Tuning a minibinder against RidA, one swap at a time

A phenylalanine on a loop, next to a helix studded with glutamates, marked this site on the enamine deaminase RidA from Chloroflexota. Facing it was a helical minibinder of 85 residues. Every structure and outcome here was predicted by computer, and no binding was measured.

Target sequence: MIERINPFSFGAFGHYSQGIKIDLGVKTMVLVAGQLAINEDSSPFAPGDFTAQTHFIFERISTVLEASGATLEDVVKALVFITDASRYKEVSDVRNQYFEKARPASAVVEISDTIIEGCNVEIEVMAMIDNP

Starting binder: GLEEIKEELEELAEAIEEGAPQEEIFEMFNEIAEMMEEEGIPEAKPFKSLIKTLAPKEQSKAQLKSVAQMMKPAWQRQVRRVAAQ

Predicted structure:
Amino acid sequence: MIERINPFSFGAFGHYSQGIKIDLGVKTMVLVAGQLAINEDSSPFAPGDFTAQTHFIFERISTVLEASGATLEDVVKALVFITDASRYKEVSDVRNQYFEKARPASAVVEISDTIIEGCNVEIEVMAMIDNP
Amino acid sequence: GLEEIKEELEELAEAIEEGAPQEEIFEMFNEIAEMMEEEGIPEAKPFKSLIKTLAPKEQSKAQLKSVAQMMKPAWQRQVRRVAAQ
Repeated sequence: MIERINPFSFGAFGHYSQGIKIDLGVKTMVLVAGQLAINEDSSPFAPGDFTAQTHFIFERISTVLEASGATLEDVVKALVFITDASRYKEVSDVRNQYFEKARPASAVVEISDTIIEGCNVEIEVMAMIDNP
Repeated sequence: GLEEIKEELEELAEAIEEGAPQEEIFEMFNEIAEMMEEEGIPEAKPFKSLIKTLAPKEQSKAQLKSVAQMMKPAWQRQVRRVAAQ
């Protein structure tokens, strides 16, 4: 069984789901689409501020996870995309704060741009939860 | 307590929507962040830092709404942590 989770009315830019919940029997897998720091009016949140954007993104990820019955503690894998590798520490300091307990398998990769000008960070995660 | 934070978040959202002066909105941000710290919410310190960075500059309504919307999930997580104890 696959369930599509879309708790936000904004920040979606195509034919995709913000979250996907997949019942695997004993466990459920939750996939969270790459999140960007996008305000309600579709403008970039705090453009150029890697720290602030990363905070924003983790709060959005938390919302999608919670709508799927998961929490940040359930995250097992994270992919972090940044537009400037020299700003890595600013992003990783925030990531380490949110993942203090979960400690997921993680990669941080520099990319040319995200799809939205002014958005410097994009993060996607996978979580695993036990079924009742 | 956590119920007071919920009430303050609701008042903050209304104040932003009604176009309250930015000085007033930032006072509310700071008050909520202090209450979050008292309740052991780990995001309280990062929020205080973010609020301090943003306060000297003119912020659009969209920026203010986004800050408020980040605070609510942090509060929700603490509510669940307390309920699980």

Each trial made one swap in the incumbent, the best design so far. The first was A62S, in the binder's fourth helix, where Ala62 rested against the target's Asn39. The predicted effect was neutral, and alanine stayed. Serine kept that contact and added a hydrogen bond to the target's Asp41, but the binder's Gln63 lost its bond to Asn39 while other bonds formed nearby. The gains and losses may have cancelled.

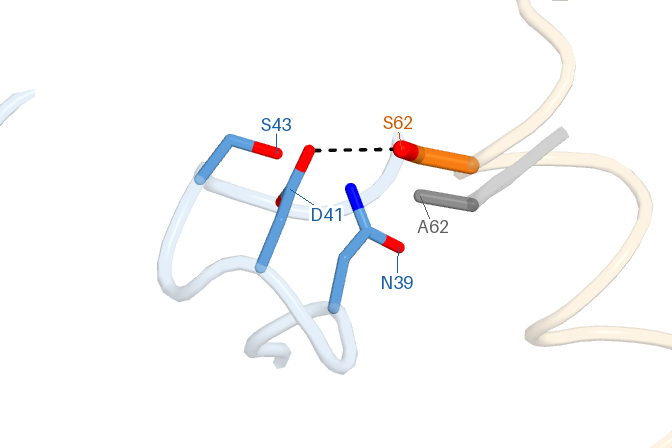
A62S near the target's Asn39, Asp41 and Ser43, with the old side chain in gray, the new one in orange and target residues in blue. Here and below, any dashes link polar atoms that lie close in one sampled model; the text counts only contacts that most of the models share.

Trial 2, M70H, replaced a fourth-helix methionine that lay against the target's Phe56 and Glu59. It was predicted to weaken binding and was dropped. The variant could not be placed reliably, but a rigid, polar histidine plausibly suited the phenyl ring less well than a flexible, greasy methionine.

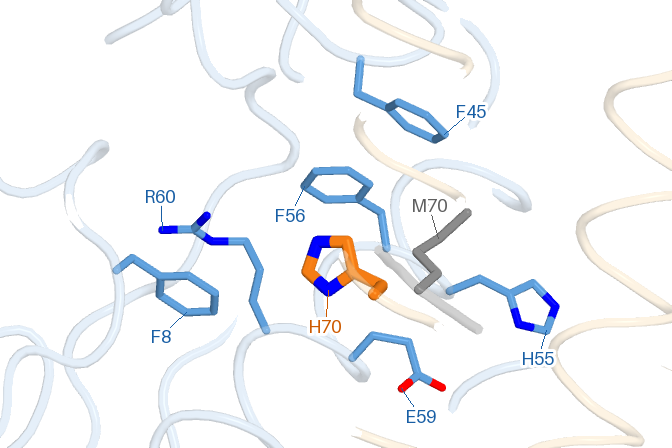
M70H among the target's Phe45, His55, Phe56 and Glu59.

One turn back along that helix, Val67 touched the target's loop phenylalanine, Phe45. Trial 3 made the swap V67K. Its predicted effect was negative, so valine remained. No dependable bound arrangement emerged, though the cost of shielding lysine's charge from water at a nonpolar contact was a reasonable suspect.

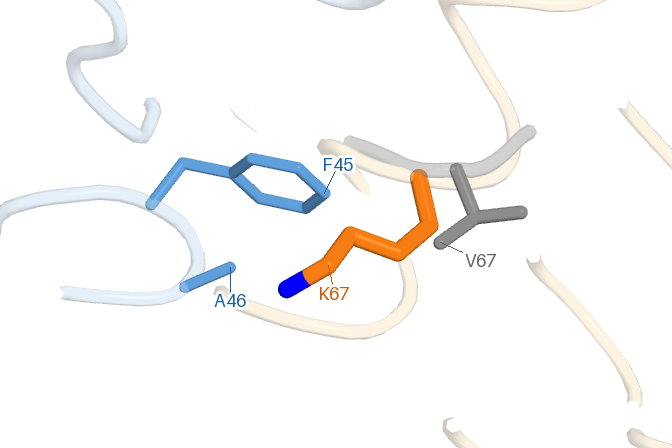
V67K overlaid on the earlier design's pose, beside the target's Phe45 and Ala46.

Trial 4 moved to the binder's third helix with P46H, where proline only grazed the target's His55 and Gln97. The swap was predicted to strengthen binding and joined the incumbent. Histidine settled against both residues and hydrogen-bonded to Gln97. Its longer reach and polar ring nitrogens probably let it use a surface that proline could not.

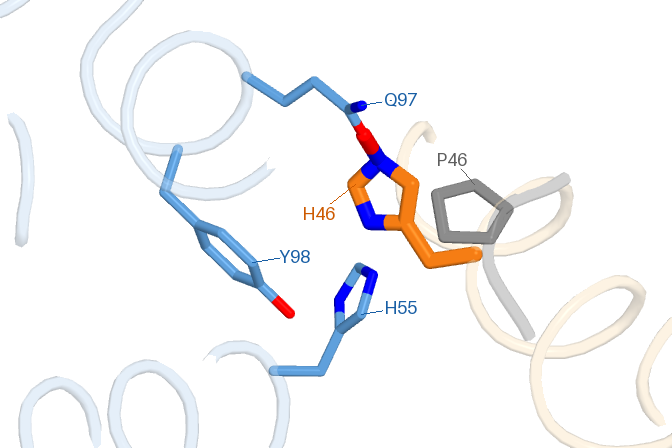
P46H with the target's His55, Gln97 and Tyr98.

Next door, the binder's Phe47 brushed the target's Glu59. Trial 5, F47L, left predicted binding about the same and was not kept. Leucine found no lasting partner on the target, while the binder's Lys65 came to rest against the target's Glu40. The aromatic ring's light touch had apparently contributed little.

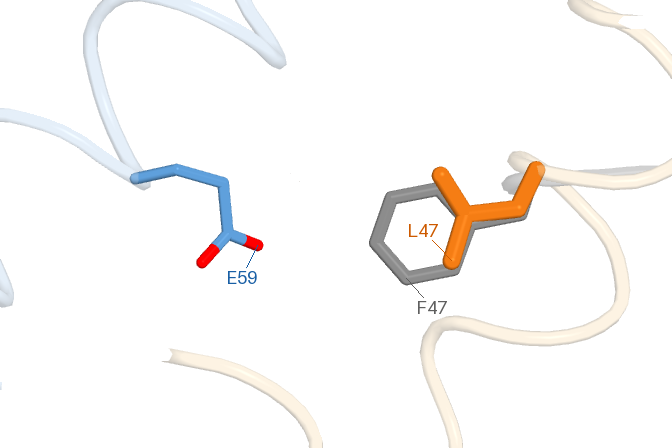
F47L beside the target's Glu59.

Trial 6 was Q63Y. In the incumbent, this fourth-helix glutamine leaned on the target's Phe45 and hydrogen-bonded to the backbone on either side, at Pro44 and Ala46. The predicted effect was strongly negative, and the swap was discarded. The variant's placement was too uncertain to read contacts from, but a bulky ring may not have fitted so close to the loop.

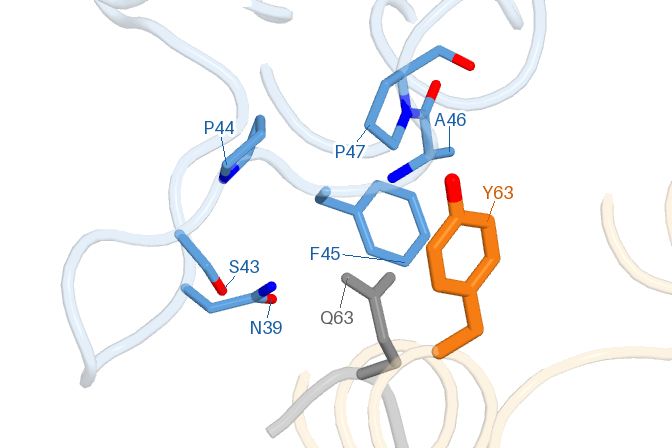
Q63Y with the target's Asn39 and the loop from Ser43 to Pro47.

Trial 7, V67L, returned to the valine resting on the target's Phe45. Predicted binding was essentially unchanged, as was the incumbent. Despite being larger, leucine only skimmed the ring. Unlike lysine, it preserved the position's hydrocarbon character, which may be why it was tolerated.

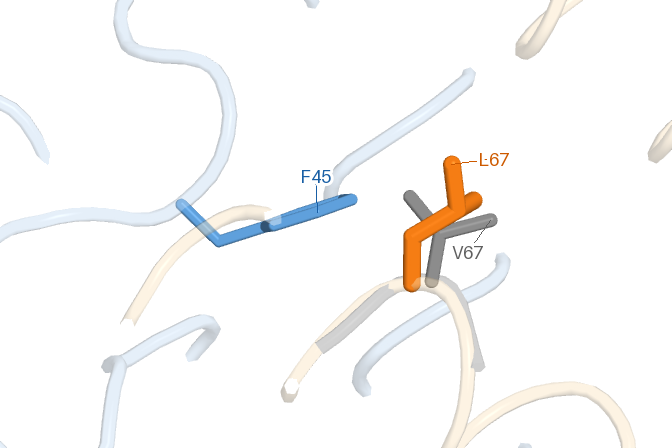
V67L beside the target's Phe45.

Trial 8, Q63D, again replaced the glutamine that contacted the target's Phe45 and the neighboring backbone. This swap was predicted to strengthen binding and was carried forward alongside P46H. Aspartate held on to Phe45 and the Ala46 backbone, and bonded to the target's Asn39 in place of Pro44. A short hydrogen-bond acceptor seemed to fit this loop better than glutamine, and far better than tyrosine.

More distant shifts may also have counted. The binder's Lys45 gained a salt bridge to the target's Glu100, its Ser49 a hydrogen bond to His55, and its Thr53 a contact with Thr51, while its Glu43 moved clear of the like-charged Glu59. In exchange, the binder's His46 lost its packing against the target's His55, and its Arg77 a hydrogen bond to Ser62.

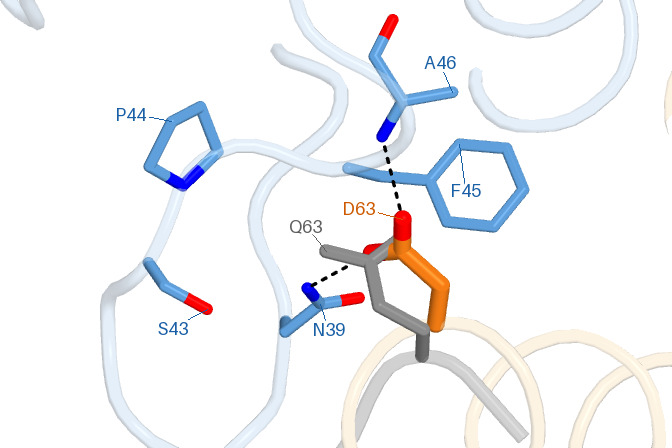
Q63D with the target's Asn39, Pro44, Phe45 and Ala46.

In trial 9, K65N shortened a fourth-helix lysine that by then made only glancing contact with the target's Glu40. The predicted effect was neutral, and lysine stayed. Asparagine touched Glu40 just as lightly, and the binder's Gln69 lost its hydrogen bond to that residue. A positive charge so loosely paired was probably worth little.

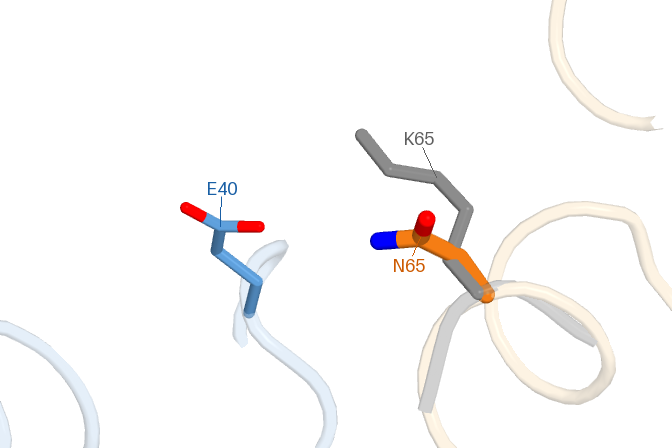
K65N beside the target's Glu40.

Trial 10, V67Y, put an aromatic residue where valine met the target's Phe45. Binding was predicted to weaken sharply, and the swap was rejected. Tyrosine hardly engaged Phe45, and on the third helix Ser49 lost its bond to the target's His55 and Leu54 its packing against Ala52. Leucine had also loosened the Phe45 contact, at no clear cost, so tyrosine's bulk or polar tip was the likelier cause.

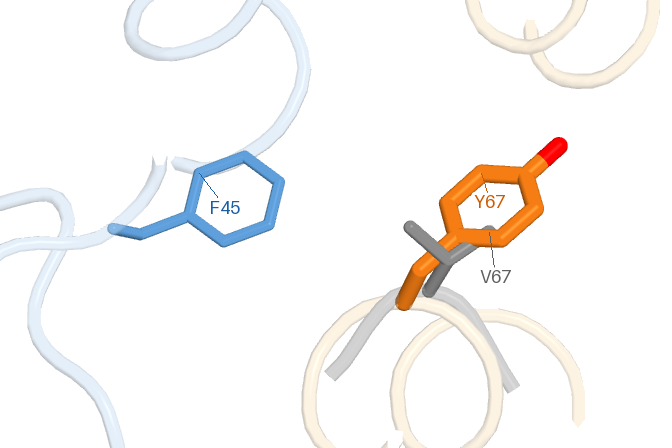
V67Y beside the target's Phe45.

Farther along the fourth helix, Pro73 lightly touched the target's Thr63. Trial 11 was P73D. Its predicted effect was strongly positive, and it entered the incumbent.

The contacts did not explain a gain that large. Aspartate, too, barely reached Thr63. The binder's Arg77 gained a hydrogen bond to the backbone of the target's Glu59, but its Ser49, Leu54 and Gln69 lost interactions, and its Glu43 drew near the target's like-charged Glu59 and Glu66. One possibility was that removing proline, which lacks the backbone NH that holds a helix together, let the fourth helix sit more regularly. No other replacement was tried to separate that from an effect of aspartate itself.

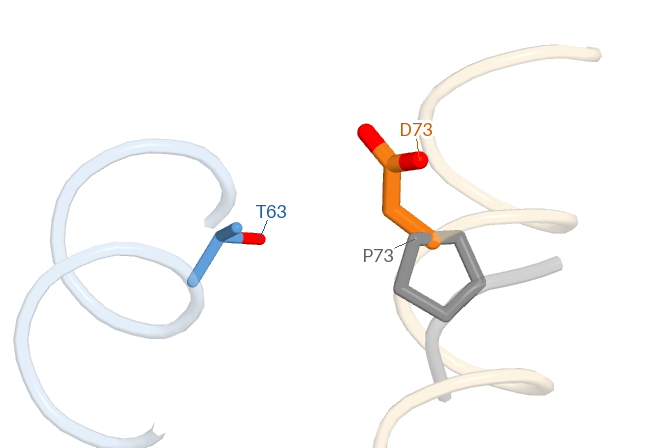
P73D beside the target's Thr63.

Trial 12, K72Y, changed the adjacent binder lysine, which had no consistent contact with the target. It was predicted to leave binding much as it was and was not adopted. Tyrosine found no partner either, suggesting that the position lay outside the interface.

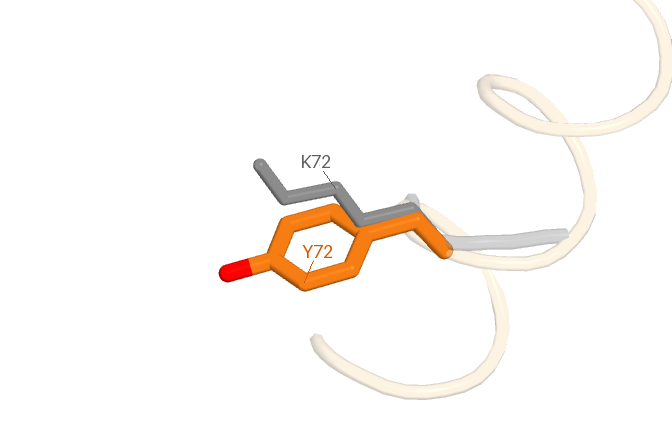
K72Y, with no target residue near enough to be drawn.

Trial 13 was L54Y, at a third-helix leucine in faint contact with the target's Phe45, Ala46, Asp49 and Ala52. The predicted effect was negative, so leucine was retained. Tyrosine pressed more closely against Phe45, Ala46 and Ala52, but the binder's Thr53 came away from the target's Thr51. The larger ring may have won its contacts by displacing its own helix.

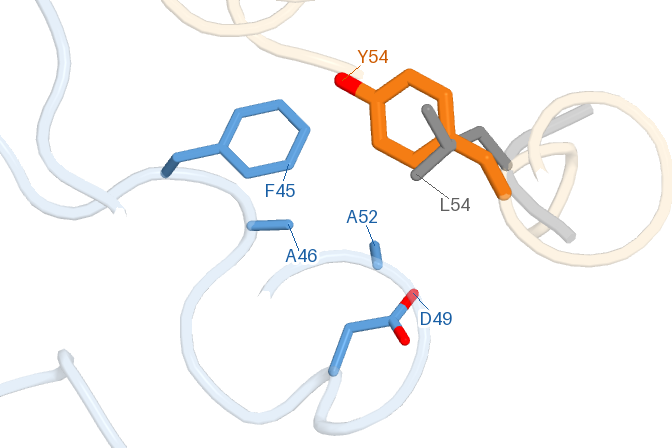
L54Y among the target's Phe45, Ala46, Asp49 and Ala52.

Trial 14 repeated A62S on the updated incumbent, where alanine still lay against the target's Asn39. Once more the predicted effect was neutral, and the swap was left out. Serine again kept the contact and bonded to the target's Asp41. Such a bond may only repay the cost of giving up bonds to water.

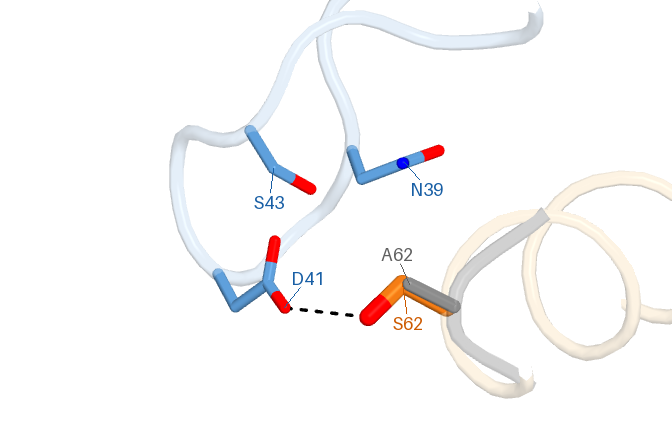
A62S with the target's Asn39, Asp41 and Ser43.

In trial 15, R77Q replaced a fourth-helix arginine that formed a salt bridge with the target's Glu59, hydrogen-bonded to that residue's backbone and to Thr63, and lay along Ser62 and Glu66. It was predicted to weaken binding greatly and was set aside. Glutamine kept only the Glu66 contact, and restored interactions at the binder's Ser49 and Leu54 did not compensate. This acidic helix probably called for both arginine's reach and its charge.

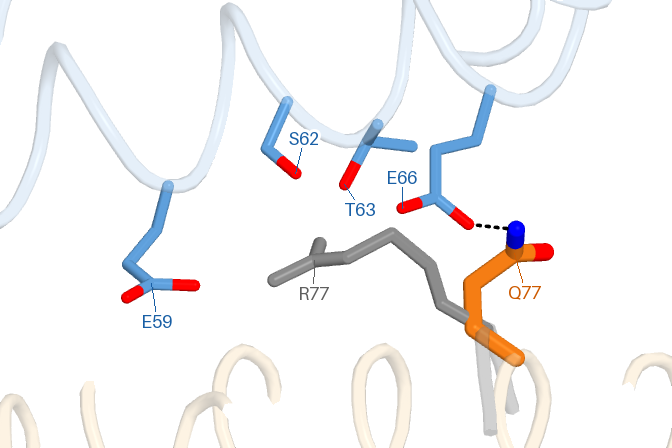
R77Q with the target's Glu59, Ser62, Thr63 and Glu66.

One turn farther on, the binder's Arg81 formed a salt bridge with the target's Glu66. Trial 16 made the swap R81K. The predicted effect was strongly negative, and arginine stayed. Lysine had no stable contact with the target. The binder's Arg80 paired with Glu66 instead, and its Arg77 lost the bond to the Glu59 backbone. Charge alone seemed insufficient without arginine's longer side chain and broad, hydrogen-bonding tip.

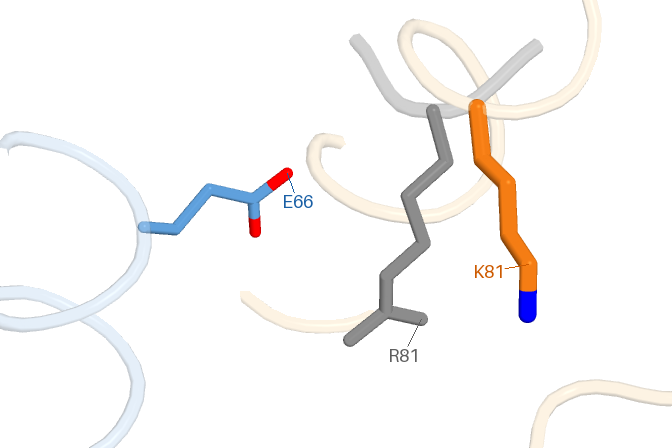
R81K beside the target's Glu66.

The best design overall carried P46H, Q63D and P73D. It was predicted to bind far better than the starting design, with a confidently modelled interface.

Final binder: GLEEIKEELEELAEAIEEGAPQEEIFEMFNEIAEMMEEEGIPEAKHFKSLIKTLAPKEQSKADLKSVAQMMKDAWQRQVRRVAAQ

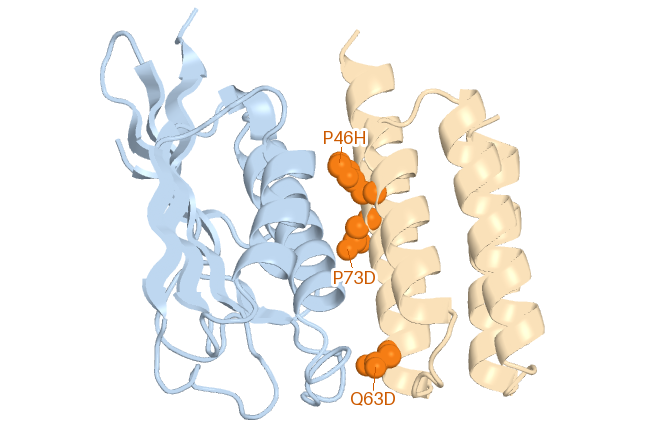
The final complex, with the target in pale blue, the binder in pale orange and side chains that differ from the start as orange spheres.

Around the target's Phe45 and Phe56, the predictions favored a modest aliphatic side chain at binder position 67 and methionine at 70, with Ser66 packed alongside and a short acceptor, Asp63, bonding to the target's loop. Along the acidic stretch from the target's Glu59 to Glu66, they favored arginine at binder positions 77 and 81, and aspartate over proline at 73. On the binder's third helix, they favored His46 against the target's Gln97 and Tyr98. The binder's Leu50 and Thr53 added packing, and its Lys45 and Lys57 made salt bridges to the target's Glu100 and Asp49, although these, like Ser66, were never varied.

The same predictions argued against tyrosine at binder positions 54, 63 and 67, lysine at 67, histidine at 70, and trading Arg77 or Arg81 for something shorter, even when the charge was kept at 81.